# Antibody Fv variants against FAD synthase

The target is FAD synthase (ribL) from Halorubrum lacusprofundi: MTRVVAQGTFDLLHPGHVHYLEDAATYGDELHAIVARRTNVTHKPAPILCAEQRRDMVAALTAVDEAHLGHPEDVFVPIQRLDPDVIVLGFDQHHDEADIAAALAERGIDCRVERASGRDPRYEDELLSSGDIVDRILKQRGSDCDGAREGQR

The starting Fv, with heavy (H:) and light (L:) chains each numbered sequentially, is: VH: EVQLVQSGAEVKKPGESLKISCKGSGYSFTTYWIGWVRQMPGKGLEWMGFIFPVDSHTRYSPSFQGQVTISADKSISTAYLQWSSLKASDTAMYYCAKPWKFSDRTPFDYWGQGTLVTVSS VL: DIVMTQSPDSLAVSLGERATINCKSSKSILYSDHNKNYLAWYQQKPGQPPKLLIYWASTLESGVPDRFSGSGSGTDFTLTISSLQAEDVAVYYCQQYYRLPHTFGQGTKVEIK

Backbone model:
């Protein structure tokens, strides 16, 4: 039984997240997704949704066997607990597979590090990032405080 | 030397609460699962569940989910098994045990001495 | 759940003779990528906790006498005591640790004939 781990913020879910998790699931028999805590998201804007909600949404995806919250202080705790056979990095994550594998090995975690394929847009107006979704919301709804709303009476 | 030392035998009445303990020493307590195994009188071994002490992540056998609470206090290297309301059918020997690796996919290489719980009216 | 079934429930063997205990799992517990069977054998003497004897179906735990051996793969496993000693009187359990919940066989009591 091959245990696979995928990790990410998984804020506002989009088809890129679903593709990543579906691709990760092909590497083994059980897919465990680790949802990063807000305190561990330091390289990009803080997530919109709380960690528990993001975990619950990820857990509902058909490809995911179980979703876990990341540890607030040590990102390796849930990985060590799971002791995976394979860790699948997201397509555009900037981490080096060899460096990740070495860091895991220093912690006694003997697993293969792979990288998921990317997902091309399939629809003209498709949004494939949480940032693009936020930008679209702000563009369409960000002026509601001045009393002007399209179609509303 | 790795040791798992359990609390002493208990004699209780139905409806009473109980918390038994398992103290680990001689290894890195917080980074290994610790499990509880029940053995009813004259019967075999039943895995009840696991806890990973560093983050208190807990897994239960379906047969025991909602029947007991597994917890840990990592500051004193101690795991617990707890009942809110004992039944006569809880009469058994209870062992704590640890896997030889931090993985939940390894066998138990060290066992506590056991805690006999007797529940009778 | 993976059900583990042992046979026989008990056996009586003369000192120095071979004892054989069988264990069958309801599903394969072989991890084919590493060719590992996730099966352990435990010995439990009266009034004592279980003691690990064998893991990965055939690997002897440190300090266990070499008269104990394990064999089998997939769903069918065997514990053999090549020459029974008086101190081997115990109940023996197989266990799968392939997936949760971990499950044990019902036990096999070994006695001196």
């Amino acid at each position: 039984m091959t245990r696979v781990v995928a990790q990410g913020t998984f804020d506002l879910l989009h088809p890129g997240h679903v593709h990543y998790l579906e691709d990760a699931a092909t590497y083994g028999d059980e897919l465990h997704a680790i949802v990063a805590r807000r305190t561990n998201v330091t390289h990009k804007p803080a997530p919109i949704l709380c960690a528990e909600q993001r975990r619950d949404m990820v857990a509902a995806l058909t490809a995911v066997d179980e979703a876990h919250l990341g540890h607030p202080e040590d990102v390796f705790v849930p990985i060590q607990r799971l002791d995976p056979d394979v860790i699948v990095l997201g397509f555009d994550q900037h981490h080096d597979e060899a460096d990740i594998a070495a860091a895991l090995a220093e912690r006694g975690i003997d697993c293969r590090v792979e990288r998921a394929s990317g997902r091309d847009p399939r629809y003209e107006d498709e949004l494939l990032s949480s940032g693009d979704i936020v930008d679209r919301i702000l563009k369409q709804r960000g002026s509601d405080c001045d009393g002007a709303r399209e179609g509303q009476r | 030397e790795v040791q798992l030392v359990q609390s002493g035998a208990e004699v209780k009445k139905p409806g009473e609460s109980l918390k038994i303990s398992c103290k680990g020493s001689g290894y890195s307590f917080t980074t290994y699962w610790i499990g509880w195994v029940r053995q009813m009188p004259g019967k075999g071994l039943e895995w009840m569940g696991f806890i990973f002490p560093v983050d208190s992540h807990t897994r239960y056998s379906p047969s025991f989910q909602g029947q007991v609470t597994i917890s840990a206090d990592k500051s004193i290297s101690t795991a617990y098994l707890q009942w809110s309301s004992l039944k006569a059918s809880d009469t058994a020997m209870y062992y704590c045990a640890k896997p030889w690796k931090f993985s939940d996919r390894t066998p138990f290489d060290y066992w506590g001495q056991g805690t006999l719980v007797t529940v009778s009216s | 759940d993976i059900v583990m079934t042992q046979s026989p429930d008990s056996l009586a063997v003369s000192l120095g003779e071979r004892a054989t205990i069988n264990c069958k799992s309801s599903k394969s517990i072989l991890y084919s990528d590493h060719n590992k069977n996730y099966l352990a054998w435990y010995q439990q003497k009266p009034g004592q906790p279980p003691k690990l004897l064998i893991y990965w179906a055939s690997t002897l735990e440190s300090g266990v006498p070499d008269r104990f051996s394990g064999s089998g793969s997939g769903t069918d496993f065997t514990l053999t005591i090549s020459s029974l000693q008086a101190e081997d009187v115990a109940v023996y359990y197989c266990q799968q640790y392939y997936r949760l919940p971990h499950t044990f066989g019902q036990g096999t009591k070994v006695e001196i004939k």

All structures and effects on binding described here are computed predictions, not laboratory measurements.

1. In CDR-H3, H:F102 rests against target residues Q80, D83, G108 and I109. What happens when H:F102N trades its ring for a small amide? The calculation is indifferent, and the starting Fv remains the working design. The asparagine hydrogen-bonds to the backbone of target Q80, which may make up for the lost packing. Elsewhere, H:H57 loses its hydrogen bond to target R81.

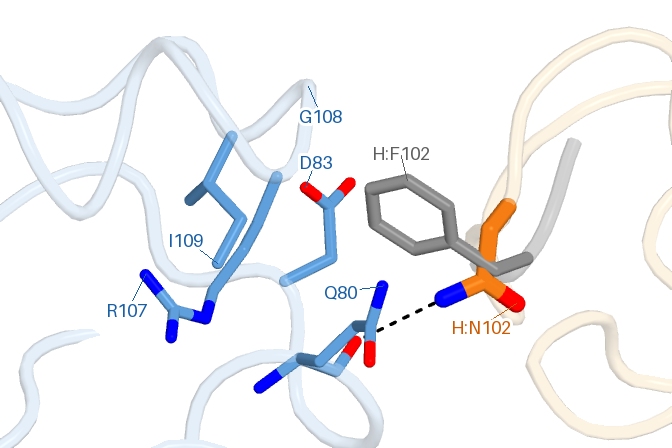
H:F102N beside target Q80, D83, R107, G108 and I109, with the old side chain gray, the new one orange and target residues blue. Here and below, any dashes link polar atoms that lie close in one sampled model; some don't hold up in repeat predictions, and the text doesn't count them.

2. L:D33, in CDR-L1, hydrogen-bonds to target T2. Does the longer reach of L:D33E matter? It makes little difference to the prediction, so aspartate stays. Glutamate keeps the hydrogen bond and adds a salt bridge to target R112, while H:H57 again loses its bond to target R81. The gain and loss may offset each other.

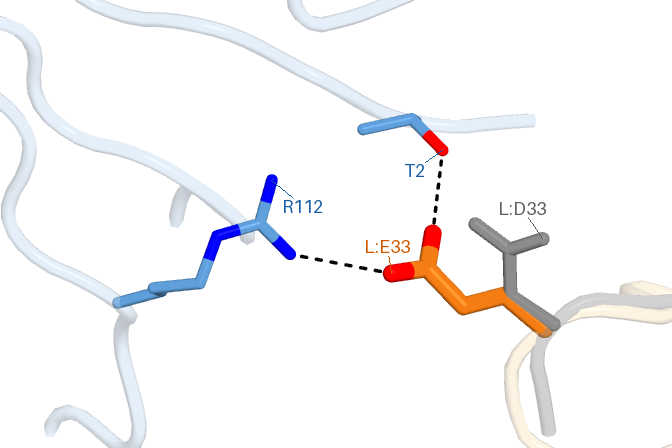
L:D33E with target T2 and R112.

3. H:V54, in CDR-H2, lies against V77 on a target helix. How does a large aromatic side chain, H:V54Y, fare here? The mutation is disfavored by the calculation and is dropped. No reliable bound arrangement emerges, so we have no new contacts to inspect. Tyrosine may simply be too bulky for the space beside the helix.

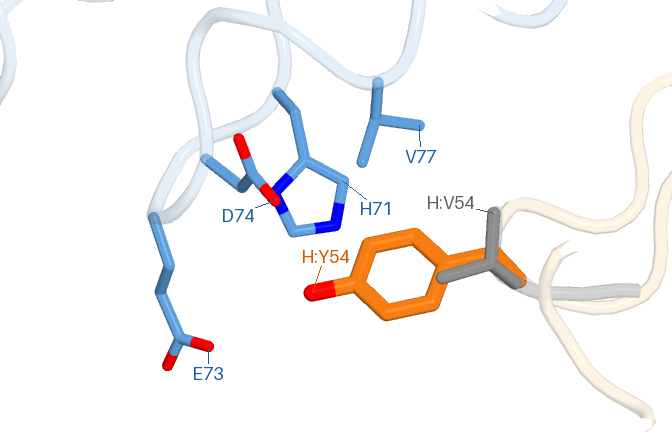
H:V54Y with target H71, E73, D74 and V77.

4. What if H:V54A instead trims that valine, which touches target V77, down to a methyl group? The calculation favors this, and it becomes the working design. Alanine still reaches V77, and the neighboring H:D55 now packs against its salt-bridge partner, target R81. A smaller side chain plausibly lets the loop settle more comfortably against the helix.

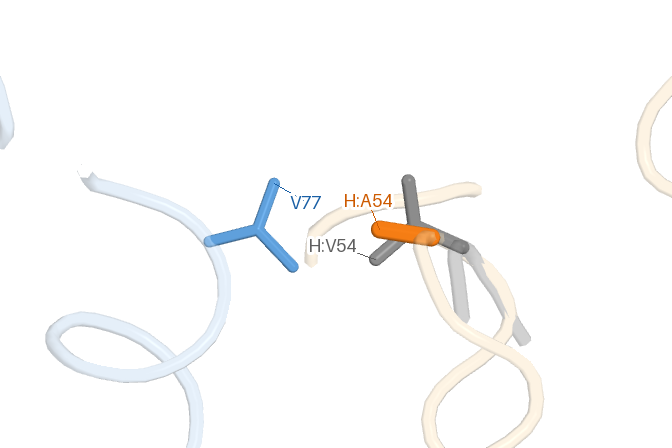
H:V54A beside target V77.

5. H:D104, in CDR-H3, forms a salt bridge with R3 on a target strand. What follows from H:D104N, which keeps the shape but removes the charge? It is strongly disfavored, and we keep aspartate. The model cannot place this antibody with confidence. The charge may matter especially because the binder's own H:R105 lies close to target R3, and an acid could ease the repulsion between them.

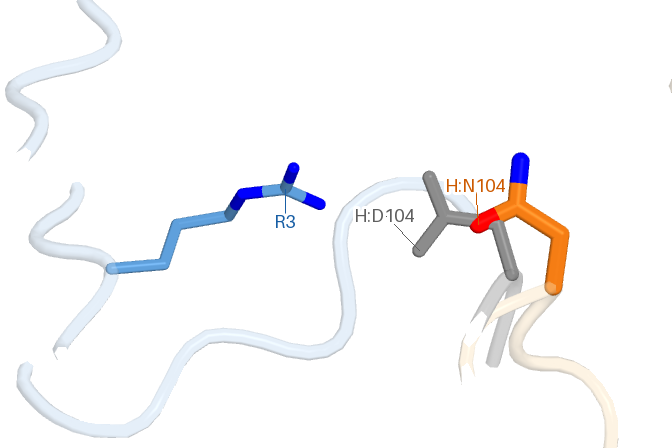
H:D104N beside target R3.

6. H:H57, in CDR-H2, packs against and hydrogen-bonds to target R81, while H:K101, in CDR-H3, forms a salt bridge with target D83. What does the double mutation H:H57D/H:K101R do? The pair is favored by the calculation, and both are carried forward. H:D57 makes a salt bridge to R81, and H:R101 keeps the bridge to D83 while adding a hydrogen bond to the backbone of target G108. There are possible costs, since H:F52 loses contact with target Q80 and the positive H:R59 now sits near R81. Better charge pairing and arginine's wider hydrogen-bonding reach could each help, but this step cannot separate them.

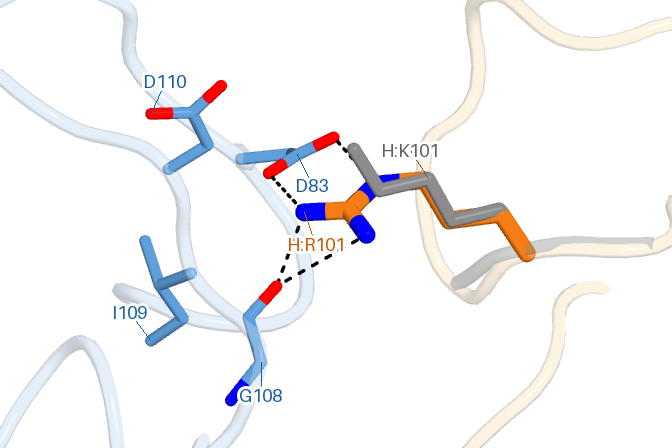
H:K101R with target D83, G108, I109 and D110.

7. Return to H:D104 and its salt bridge with target R3. How does a longer amide, H:D104Q, compare with the acid? The calculation disfavors it by a wide margin, leaving the working design unchanged. Once more there is no dependable model of the complex. Neutral amides of both lengths fare poorly, which points to the missing negative charge as the likely cause.

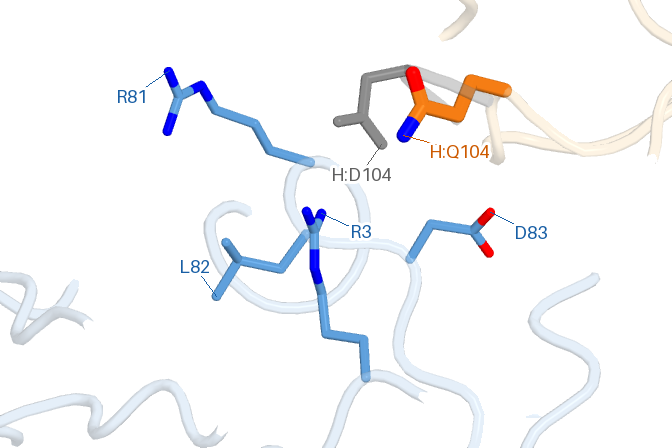
H:D104Q with target R3, R81, L82 and D83.

8. Next door, H:S103 touches target D83 and hydrogen-bonds to it. Histidine can form hydrogen bonds too, so what should we expect of H:S103H? This mutation is heavily disfavored and is set aside. The antibody's position becomes uncertain, so contacts cannot explain the result, but a ring may not fit where the small serine does.

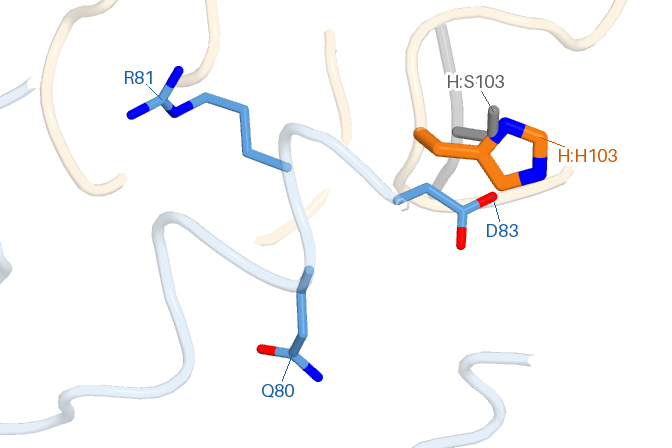
H:S103H with target Q80, R81 and D83.

9. The serine's partner, target D83, is negatively charged. What comes of offering it a positive side chain with H:S103R? Arginine is also strongly disfavored by the calculation, and serine stays. No trustworthy pose results. A reasonable inference is that room is limited here, and an opposite charge is of little use if its side chain cannot be accommodated.

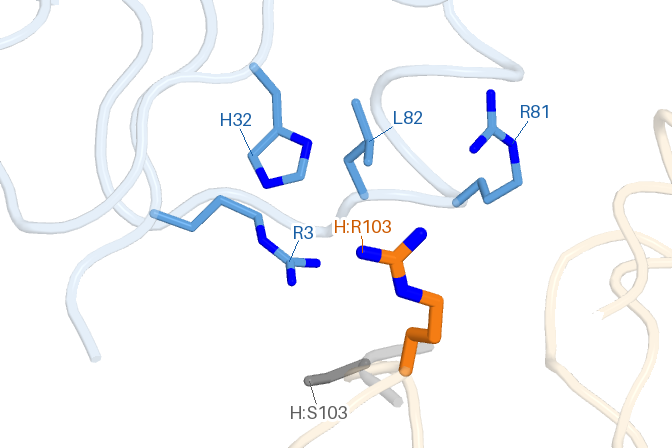
H:S103R with target R3, H32, R81 and L82, the previous binder overlaid on the variant's pose.

10. And if H:S103G removes the side chain that meets target D83 altogether? Glycine is favored and joins the working design. Its backbone hydrogen-bonds to the backbone of target Q80. H:W33, in CDR-H1, gains a hydrogen bond to the backbone of target R81, and H:F52 now packs against target V77 and Q80. Glycine's small size and flexibility probably allow a closer approach to the helix, which also fits the histidine and arginine results.

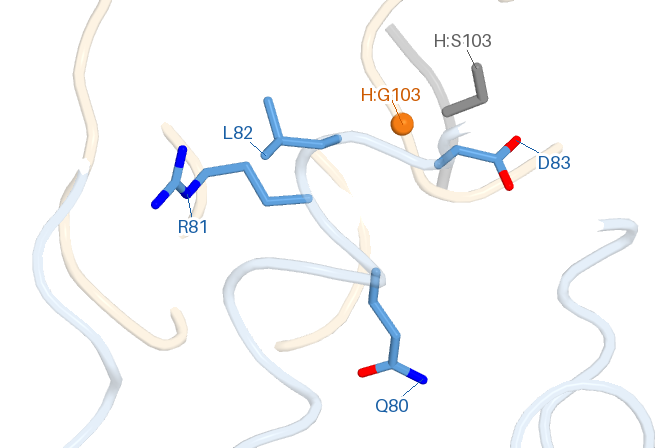
H:S103G with target Q80, R81, L82 and D83.

11. In the working design, H:A54 touches target V77 and makes a backbone hydrogen bond to target H71. What is the effect of more hydrophobic surface, through H:A54I? The calculation disfavors it, so alanine is retained. Isoleucine still meets V77, but H:F52 comes away from target V77 and Q80, and H:G103 loses its backbone bond to Q80. As the valine and tyrosine comparisons also suggest, bulk here seems to hold the binder off the helix.

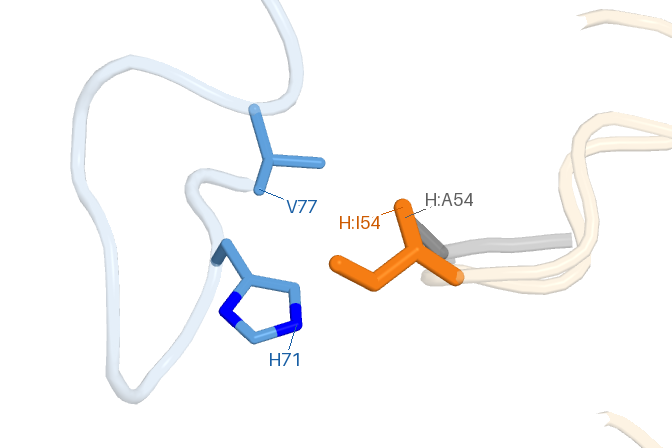
H:A54I with target H71 and V77.

12. H:D55 lies against target V77 and R81 and forms a salt bridge with the latter. How much changes with H:D55E, the same charge on a longer arm? A great deal: it is sharply disfavored and is not kept. Glutamate preserves those contacts and even adds packing against target H71 and P78. However, H:A54 loses its hold on H71 and V77, and H:F52 parts from target Q80. The extra methylene may displace the loop, so that one residue gains contacts at its neighbors' expense.

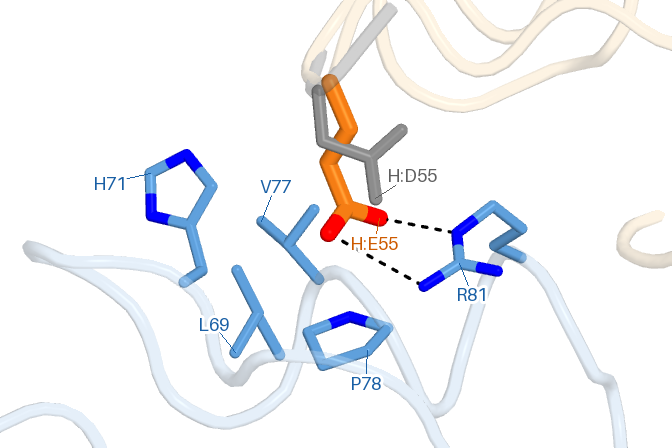
H:D55E with target L69, H71, V77, P78 and R81.

13. H:R101 has a salt bridge to target D83 and a hydrogen bond to the backbone of target G108. Where does the shorter, mostly neutral side chain of H:R101H leave us? It is neither favored nor disfavored, and arginine remains. Histidine only grazes D83 and G108, and H:F102 loses contact with target I109. The contacts do not explain this tolerance, which cautions against crediting step 6 to arginine alone.

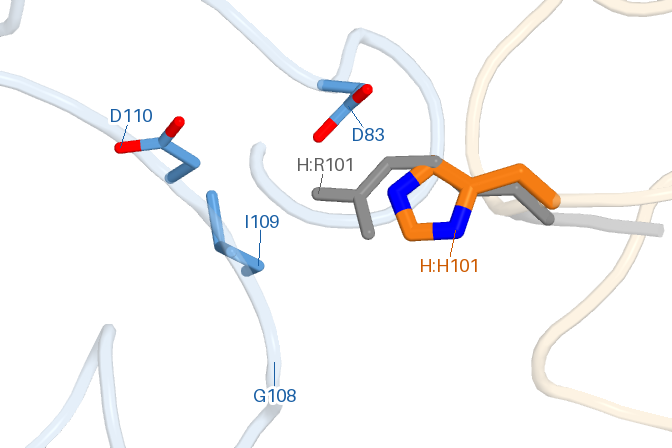
H:R101H with target D83, G108, I109 and D110.

14. H:F52, in CDR-H2, sits against target V77, Q80 and R81. What does adding a hydroxyl with H:F52Y bring? The calculation rates the two about equally, and phenylalanine stays. Tyrosine keeps only the R81 contact. Also gone are the hydrogen bonds from H:A54 to target H71 and from H:G103 to Q80, along with the packing of H:F102 against target I109. Why these losses cost so little is unclear, but those particular bonds appear not to be essential.

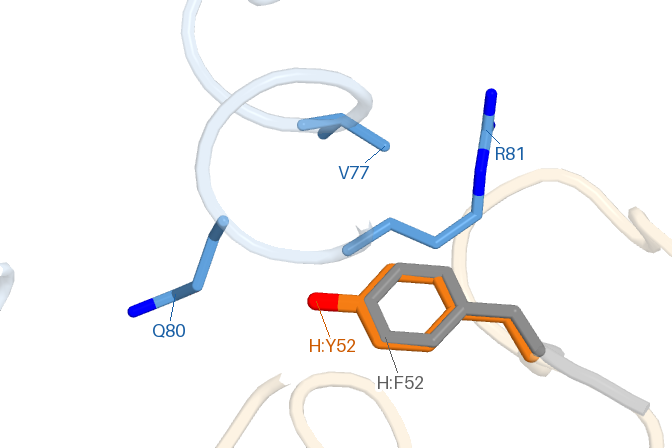
H:F52Y with target V77, Q80 and R81.

The best design overall comes from step 10. It carries H:V54A/H:H57D/H:K101R/H:S103G, has a confidently predicted interface and is strongly favored over the start: VH: EVQLVQSGAEVKKPGESLKISCKGSGYSFTTYWIGWVRQMPGKGLEWMGFIFPADSDTRYSPSFQGQVTISADKSISTAYLQWSSLKASDTAMYYCAKPWRFGDRTPFDYWGQGTLVTVSS VL: DIVMTQSPDSLAVSLGERATINCKSSKSILYSDHNKNYLAWYQQKPGQPPKLLIYWASTLESGVPDRFSGSGSGTDFTLTISSLQAEDVAVYYCQQYYRLPHTFGQGTKVEIK

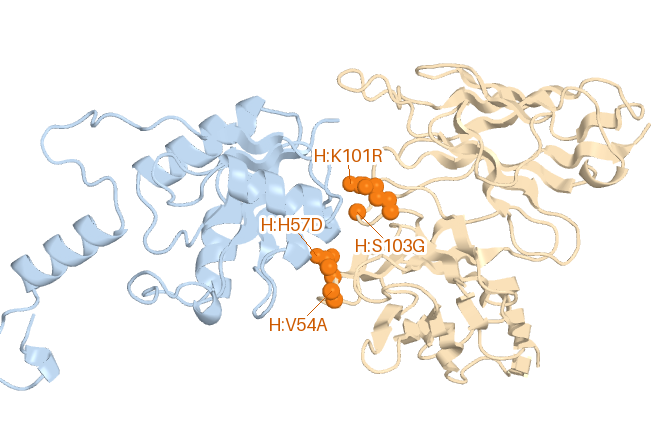
The whole final complex, with the target pale blue, the binder pale orange and side chains that differ from the start as orange spheres.

So what does this target want from a binder? The predictions favor short acids facing its arginines: H:D104 at target R3, and H:D55 at target R81. H:D57 also pairs with R81, although its benefit is seen only together with H:R101. The aromatic rings of H:W33 and H:F52 pack against the same arginine. Beside the target helix, the favored residues are very small, alanine at H:54 and glycine at H:103, probably because they permit a close fit.

Further modelled contacts come from positions never varied here. H:R59 pairs with target E66 and H:R105 with target D85, while L:Y31 and L:Y98 meet the target's N-terminus. There is some latitude elsewhere, since tyrosine at H:52, histidine at H:101, asparagine at H:102 and glutamate at L:33 each leave predicted binding about the same. What the predictions advise against is adding bulk at H:54 or H:103, lengthening the acid at H:55, or removing the charge at H:104.